# Reading a minibinder's interface with a DUF3168 protein

A tyrosine sits on a strand of the target, a bacterial DUF3168 domain-containing protein, near methionines and a proline that give the site a greasy character. A 93-residue minibinder meets this surface with two helices and a loop.

Target sequence: MIMTEVETAIIEKLKTDITDLAVEPFPDNVKDYELIHPNGAVLVSYEGSNYTNPRLEQQARMIEFDVIVIVRNLRSHLGAYETLERVRQSVTNDFYIENMKLYPLSEKFLFVEDDKWHYEIRFMLPTVYFIGE

Starting binder: SEREARRRQLMIAIAAAPLAKQRVKEQTGVELLLDAPKWDGDDVLVTFKEGDKAFTVSVDKDYNVTSTGELKSPKVAALLLKLVAEIVKVLNQ

Predicted structure:
Amino acid sequence: MIMTEVETAIIEKLKTDITDLAVEPFPDNVKDYELIHPNGAVLVSYEGSNYTNPRLEQQARMIEFDVIVIVRNLRSHLGAYETLERVRQSVTNDFYIENMKLYPLSEKFLFVEDDKWHYEIRFMLPTVYFIGE
Amino acid sequence: SEREARRRQLMIAIAAAPLAKQRVKEQTGVELLLDAPKWDGDDVLVTFKEGDKAFTVSVDKDYNVTSTGELKSPKVAALLLKLVAEIVKVLNQ
């Protein structure tokens, strides 16, 4: 399974369902990142994988993706809650990667900076790894 | 702790599902969709789909594995249930 293809599939699904925010991969240089879109952004990155103990010829590979939601919400944080719901629904509704569905692991507040609210939602995709691949 | 036990139960069920799905594909050629897991009380439910058919496998607190629903072939459903049960047992060791 190629991670750039999985990441692209997630980004394209989110772009389809969320048209009022920038939807992008997580920036290569975080400190140089600047939010340009007037409403906010949804940033996607590969977080990591966990493999089951190799007691079988095949291992389960639990692939984790991190989605950062940035919302310009000067009057109320409720817009961030709505955006988190939209992201979760987009990734989990009628969307499969190699016939497997992502499911949410966690949602949490990160911080606010320059009136931009930063939240995180993490997803897991259960897949198979063939030993030696 | 109870919280750790339920987390372990969930992770074993989630891991067993894609492994069983892959083995069904290898042995029968049937490709199933794997939906997100959910809780039903203290049972972890994992649903496999084939067209408009849905087959749900339940993993309880004692790692007993049961099922509801159907796939297009009862033989494929029986194989899938057997494989989930066997894999859950191996992962629980």

Every structure and binding outcome here is computed, and nothing has been measured. Each round mutates the running best and is judged against it.

## Round 1: D35S

Q: The binder's loop residue Asp35 lies against target Tyr96 and hydrogen-bonds to it. Would D35S be predicted to help or hurt the interaction?

A: Hurt, badly. The binder can no longer be placed reliably. Serine is shorter and uncharged, so it probably cannot replace the carboxylate's hydrogen bond.

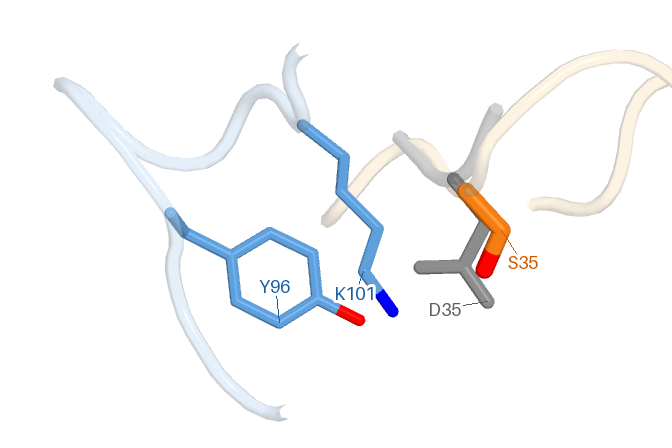
D35S, laid onto the earlier pose near Tyr96 and Lys101, with the old side chain gray, the new one orange and target residues blue. Each close-up shows one of several predicted models, with close polar atoms joined by dashes; only those that persist from model to model count as bonds in the text.

## Round 2: L34Y

Q: Binder Leu34, in the same loop, rests on target Met100 and forms backbone hydrogen bonds with target Asn99 and Lys101. Briefly, what is expected of L34Y?

A: It impairs predicted binding severely, leaving the pose uncertain. A bulky ring may be awkward where the backbones pair so closely.

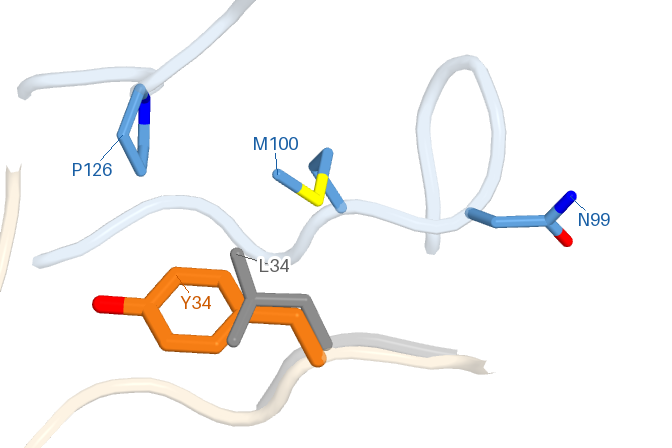
L34Y beside target Asn99, Met100 and Pro126.

## Round 3: P18V

Q: Binder Pro18, in the first helix, touches target Pro126 and Thr127. How does P18V change modelled binding?

A: It boosts it, and the variant becomes the running best. Val18 keeps both partners and adds target Ala60 and Met100, while binder Leu10 replaces Ile14 against target Tyr103. Valine probably fills this hydrophobic patch better, and it restores a backbone NH to the helix.

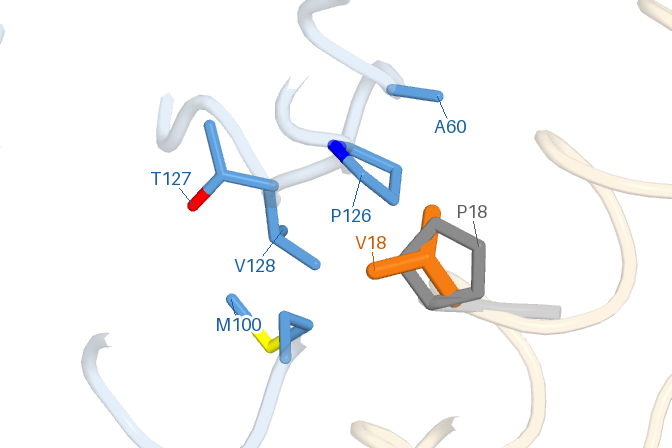
P18V among target Ala60, Met100, Pro126, Thr127 and Val128.

## Round 4: L34V and Q93K

Q: Binder Leu34 pairs with the target backbone beside Met100, and the binder's terminal Gln93 hydrogen-bonds to target Arg55 through backbone and side chain. Do L34V and Q93K help or harm predicted binding?

A: Neither, really, so the running best stands. Val34 preserves leucine's contacts, and Lys93 keeps only the backbone bond. Binder Lys21 and Glu31 gain hydrogen bonds while some packing elsewhere slips. A smaller aliphatic residue seems tolerable at 34, at least in this combination.

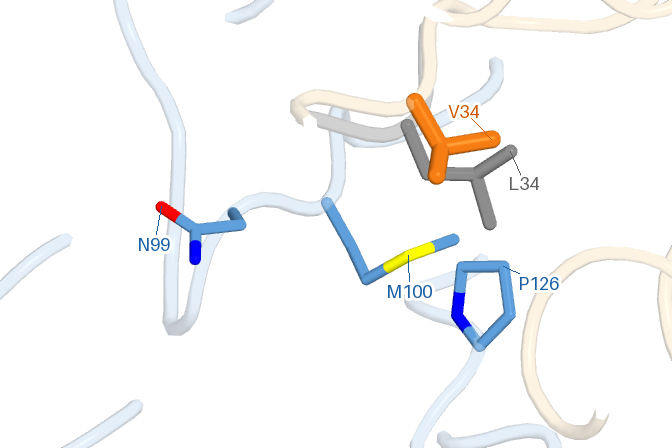
L34V next to target Asn99, Met100 and Pro126.

## Round 5: V18N and Q93E

Q: Binder Val18 sits among target Ala60, Met100, Pro126 and Thr127, while binder Gln93 bonds to target Arg55. Would V18N with Q93E help or hurt the modelled interaction?

A: Hurt, greatly, and no dependable pose emerges. Burying a polar amide in a greasy patch is a plausible cause, though Q93E may share the blame.

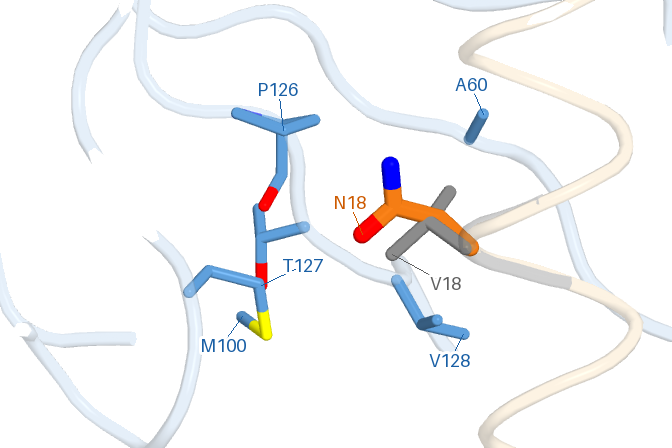
V18N, laid onto the earlier pose near target Ala60, Met100, Pro126, Thr127 and Val128.

## Round 6: L34Y and D35L

Q: Binder Leu34 lies on target Met100, and binder Asp35 touches target Lys101 and hydrogen-bonds to target Tyr96. Briefly, what of L34Y with D35L?

A: The pair sharply impairs predicted binding. Tyr34 keeps the backbone pairing and reaches target Pro126, so the ring can be accommodated. Leu35 touches aspartate's partners but cannot make its hydrogen bond. That loss may matter, although L34Y also fares poorly alone in round 2.

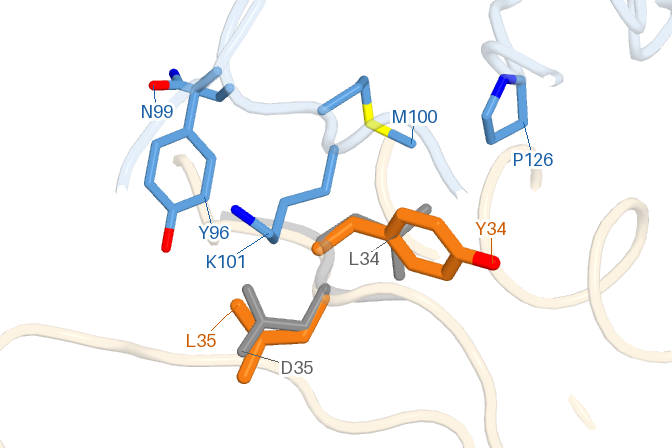
L34Y and D35L with target Tyr96, Asn99, Met100, Lys101 and Pro126.

## Round 7: R23V and L32A

Q: Binder Arg23, in the first helix, grazes target Leu56, and the binder's loop residue Leu32 grazes target Asn99. How do R23V and L32A change computed binding?

A: They erode it heavily. Neither new residue stays in touch with the target, while binder Glu31 gains a hydrogen bond to target Asn99. The contacts do not explain so large a drop; the binder's own fold may suffer.

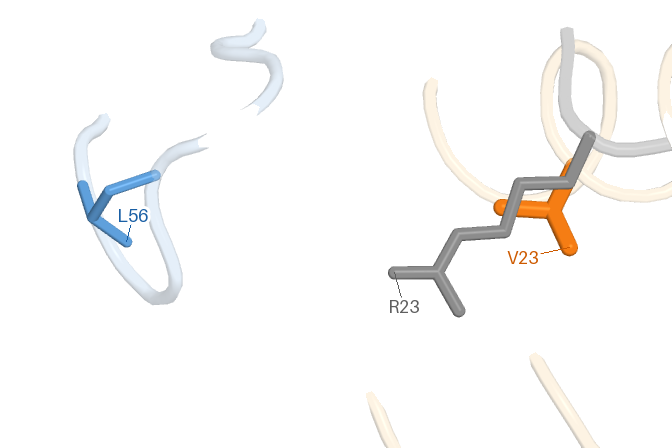
R23V near target Leu56.

## Round 8: I14W and E26A

Q: In the binder's first helix, Ile14 lies against target Met62, Met124 and Pro126, and Glu26 hydrogen-bonds to target Gln58. Do I14W and E26A help or harm predicted binding?

A: They harm it greatly. Trp14 trades Met62 for target Tyr103, binder Met11 settles against both methionines, and Ala26 loses touch with the target. Crowding by tryptophan, the missing hydrogen bond, or both could be responsible.

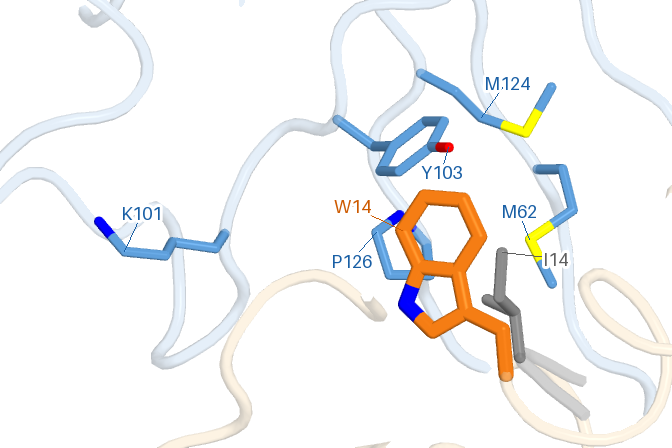
I14W among target Met62, Tyr103, Met124 and Pro126.

## Round 9: Q22L

Q: Binder Gln22, also in the first helix, leans on target Val128 and Phe130. Would Q22L be expected to help or hurt the interaction?

A: Hurt, though less drastically. Leu22 keeps both partners and adds target Gln58, but binder Glu26 loses its hydrogen bond to that glutamine. The extra hydrophobic contact apparently comes at the expense of a useful polar one.

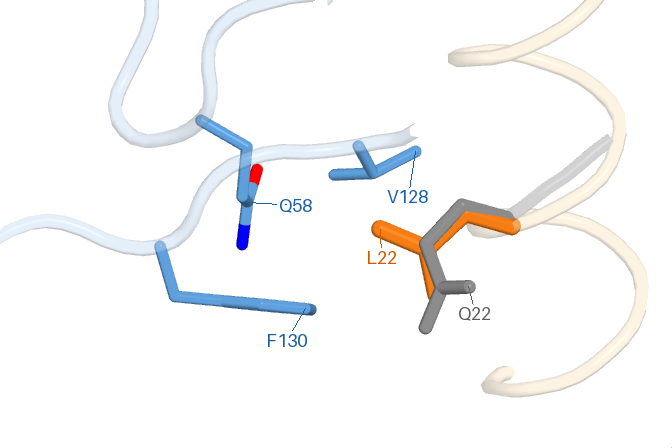
Q22L beside target Gln58, Val128 and Phe130.

## Round 10: I14P and K38E

Q: Binder Ile14 touches target Met62, Met124 and Pro126, while Lys38, on a binder strand, has no lasting contact. Briefly, what do I14P and K38E do?

A: They improve predicted binding, and both enter the running best. Pro14 nestles against target Met62 and Tyr103, while Glu38 remains clear of the target. Binder Met11 gains target Met62 and binder Leu91 gains target Thr52, although binder Leu10 and Val18 shed some packing. Proline usually strains a helix, but its compact ring may let this one seat better. Neither mutation is tested alone, so the credit belongs to the pair.

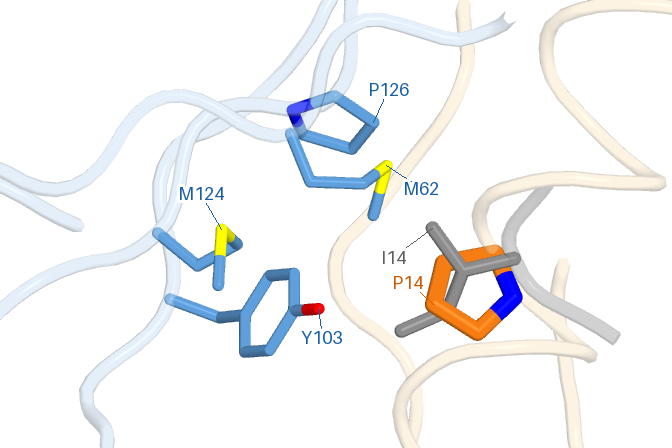
I14P among target Met62, Tyr103, Met124 and Pro126.

## Round 11: K82E and I87L

Q: Lys82 and Ile87, in the binder's second helix, make no persistent target contact in the running best. How do K82E and I87L change modelled binding?

A: They leave it about as is and are not kept. Both new residues also stay off the target, which probably explains why even a charge reversal passes unnoticed.

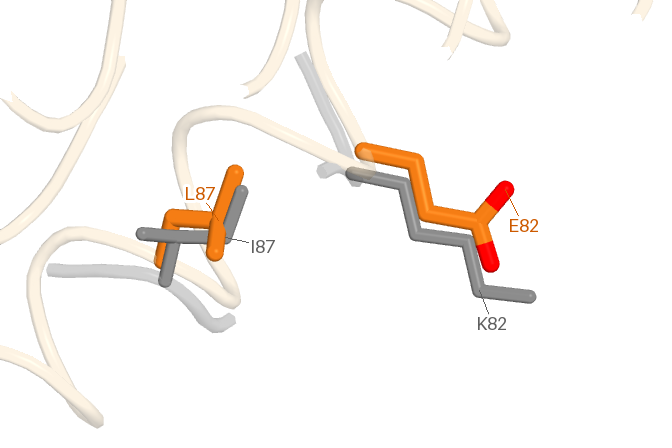
I87L and K82E, with no target residue near enough to draw.

## Round 12: P14F

Q: Binder Pro14 rests against target Met62 and Tyr103. Does P14F help or harm predicted binding?

A: It harms it greatly. Phe14 adds target Met124 and Pro126, but binder Val18 loses target Met100 and Val128, and binder Asp35 loses its packing against target Tyr96. The large ring probably props the helix away from its seat, a reading that also suits tryptophan in round 8.

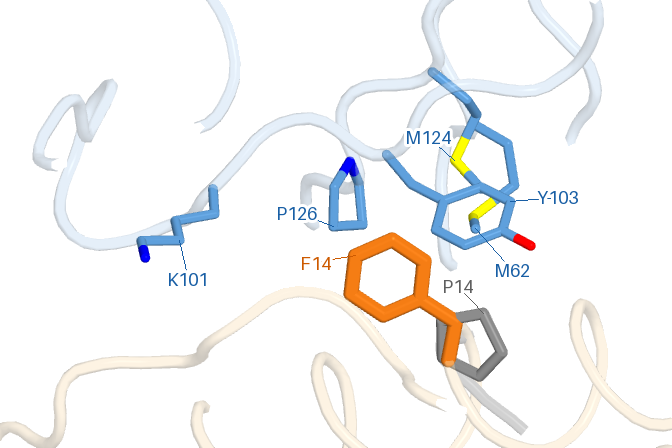
P14F among target Met62, Tyr103, Met124 and Pro126.

## Round 13: K21Q

Q: Binder Lys21, in the first helix, brushes target Glu98, Asn99 and Met100. Would K21Q help or hurt the computed interaction?

A: Neither, really, and lysine stays. Gln21 hydrogen-bonds to the backbone of target Asn99, and binder Glu31 bonds to that residue too. Such bonds may gain little over those the same groups make with water.

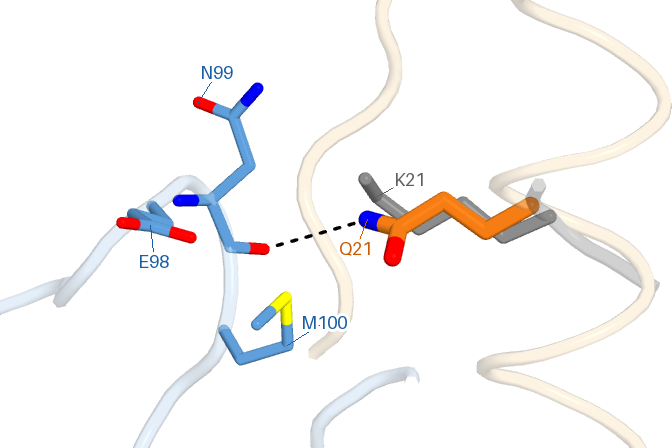
K21Q beside target Glu98, Asn99 and Met100.

## Round 14: A15E and P37Y

Q: Binder Ala15, in the first helix, touches target Met62, and the binder's loop residue Pro37 lies on target Tyr103. Briefly, what of A15E with P37Y?

A: They severely impair predicted binding. Glu15 extends to target Thr52 and Ala60, and binder Arg7 gains a salt bridge to target Glu64. Tyr37 still meets Tyr103, but binder Ala36 no longer does. A charge against greasy residues, a loop deprived of proline's rigidity, or both may outweigh the gains.

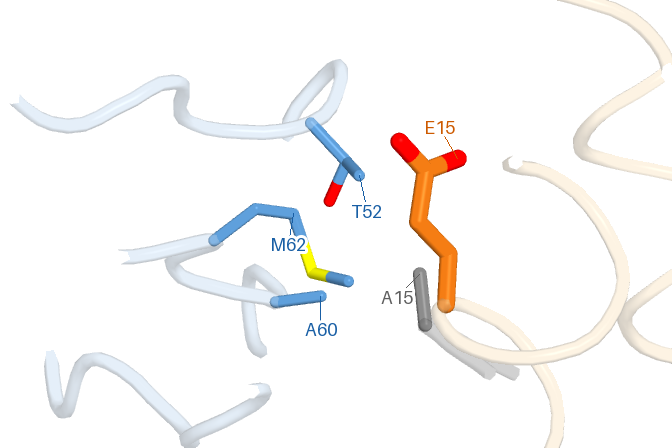
A15E near target Thr52, Ala60 and Met62.

## Round 15: L10I and P37L

Q: Binder Leu10, in the first helix, only skims target Tyr103, while binder Pro37 sits against it. How do L10I and P37L change modelled binding?

A: They erode it heavily. Ile10 falls out of contact, and Leu37 keeps Tyr103 while binder Ala36 again loses it. Binder Asp35 gains a salt bridge to target Lys101 and a backbone hydrogen bond to Tyr103, to no avail. The repeated loss at Ala36 suggests that proline shapes this loop, though neither replacement is tested alone.

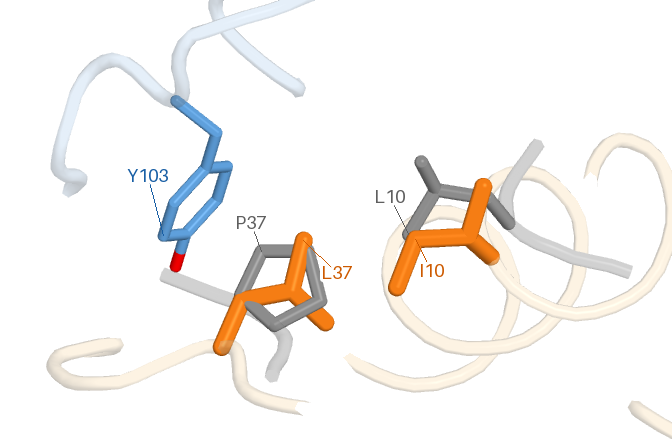
P37L and L10I around target Tyr103.

## Round 16: L34K and A36F

Q: Binder Leu34 pairs with the target backbone and covers target Met100, while binder Ala36 touches target Tyr103. Do L34K and A36F help or harm predicted binding?

A: They harm it greatly, leaving no trustworthy pose. Lysine brings charge to a hydrophobic contact, and phenylalanine may not fit alanine's space. Either could unseat the loop.

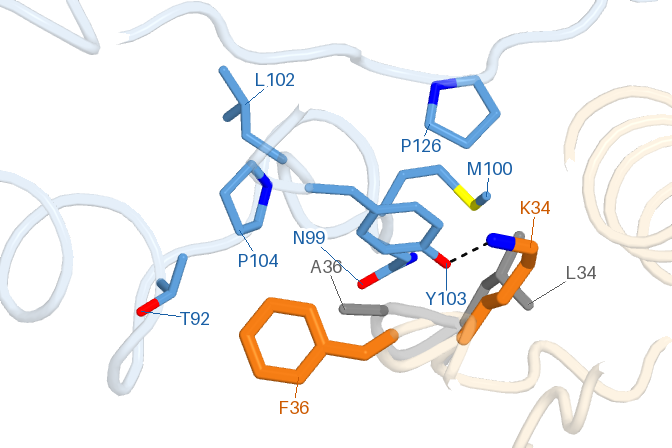
L34K and A36F near target Asn99, Met100, Leu102, Tyr103 and Pro126.

## What this target wants

The best design is the one from round 10, carrying I14P, P18V and K38E. It has a confidently modelled interface and is predicted to bind far better than the start.

Final binder: SEREARRRQLMIAPAAAVLAKQRVKEQTGVELLLDAPEWDGDDVLVTFKEGDKAFTVSVDKDYNVTSTGELKSPKVAALLLKLVAEIVKVLNQ

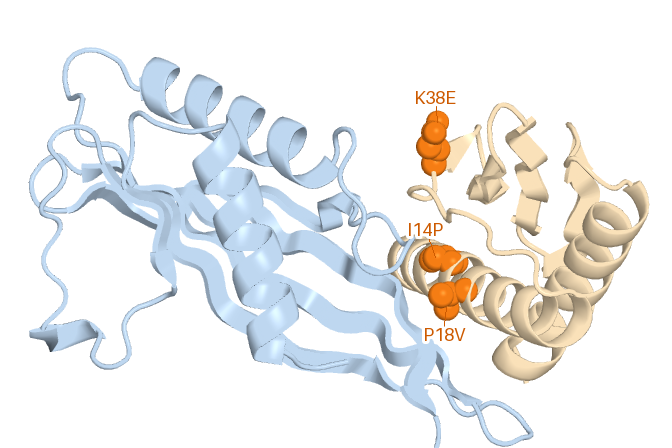
The final complex, with the target pale blue, the binder pale orange and side chains that differ from the start as orange spheres.

Along the binder's first helix, the predictions favor modestly sized nonpolar side chains. Met11, Pro14 and Ala15 gather around target Met62, Val18 covers target Met100 and Pro126 through Val128, and Leu19 lies along target Gln58 through Ala60. Farther on, they favor polar residues: binder Gln22 over leucine, and Glu26 bonded to target Gln58.

In the binder's loop, they favor an aliphatic residue at 34, its backbone paired with target Asn99 and Lys101, followed by Asp35 bonded to target Tyr96 and compact Ala36 and Pro37 against target Tyr103.

They disfavor aromatic rings at binder positions 14 and 34 and the loss of Asp35. Evidence from paired mutations also cautions against polar residues at 15 and 18, bulk at 36 and 37, and trimming Arg23 and Leu32 together. Added contacts count for little in these models when they disturb the ones already in place.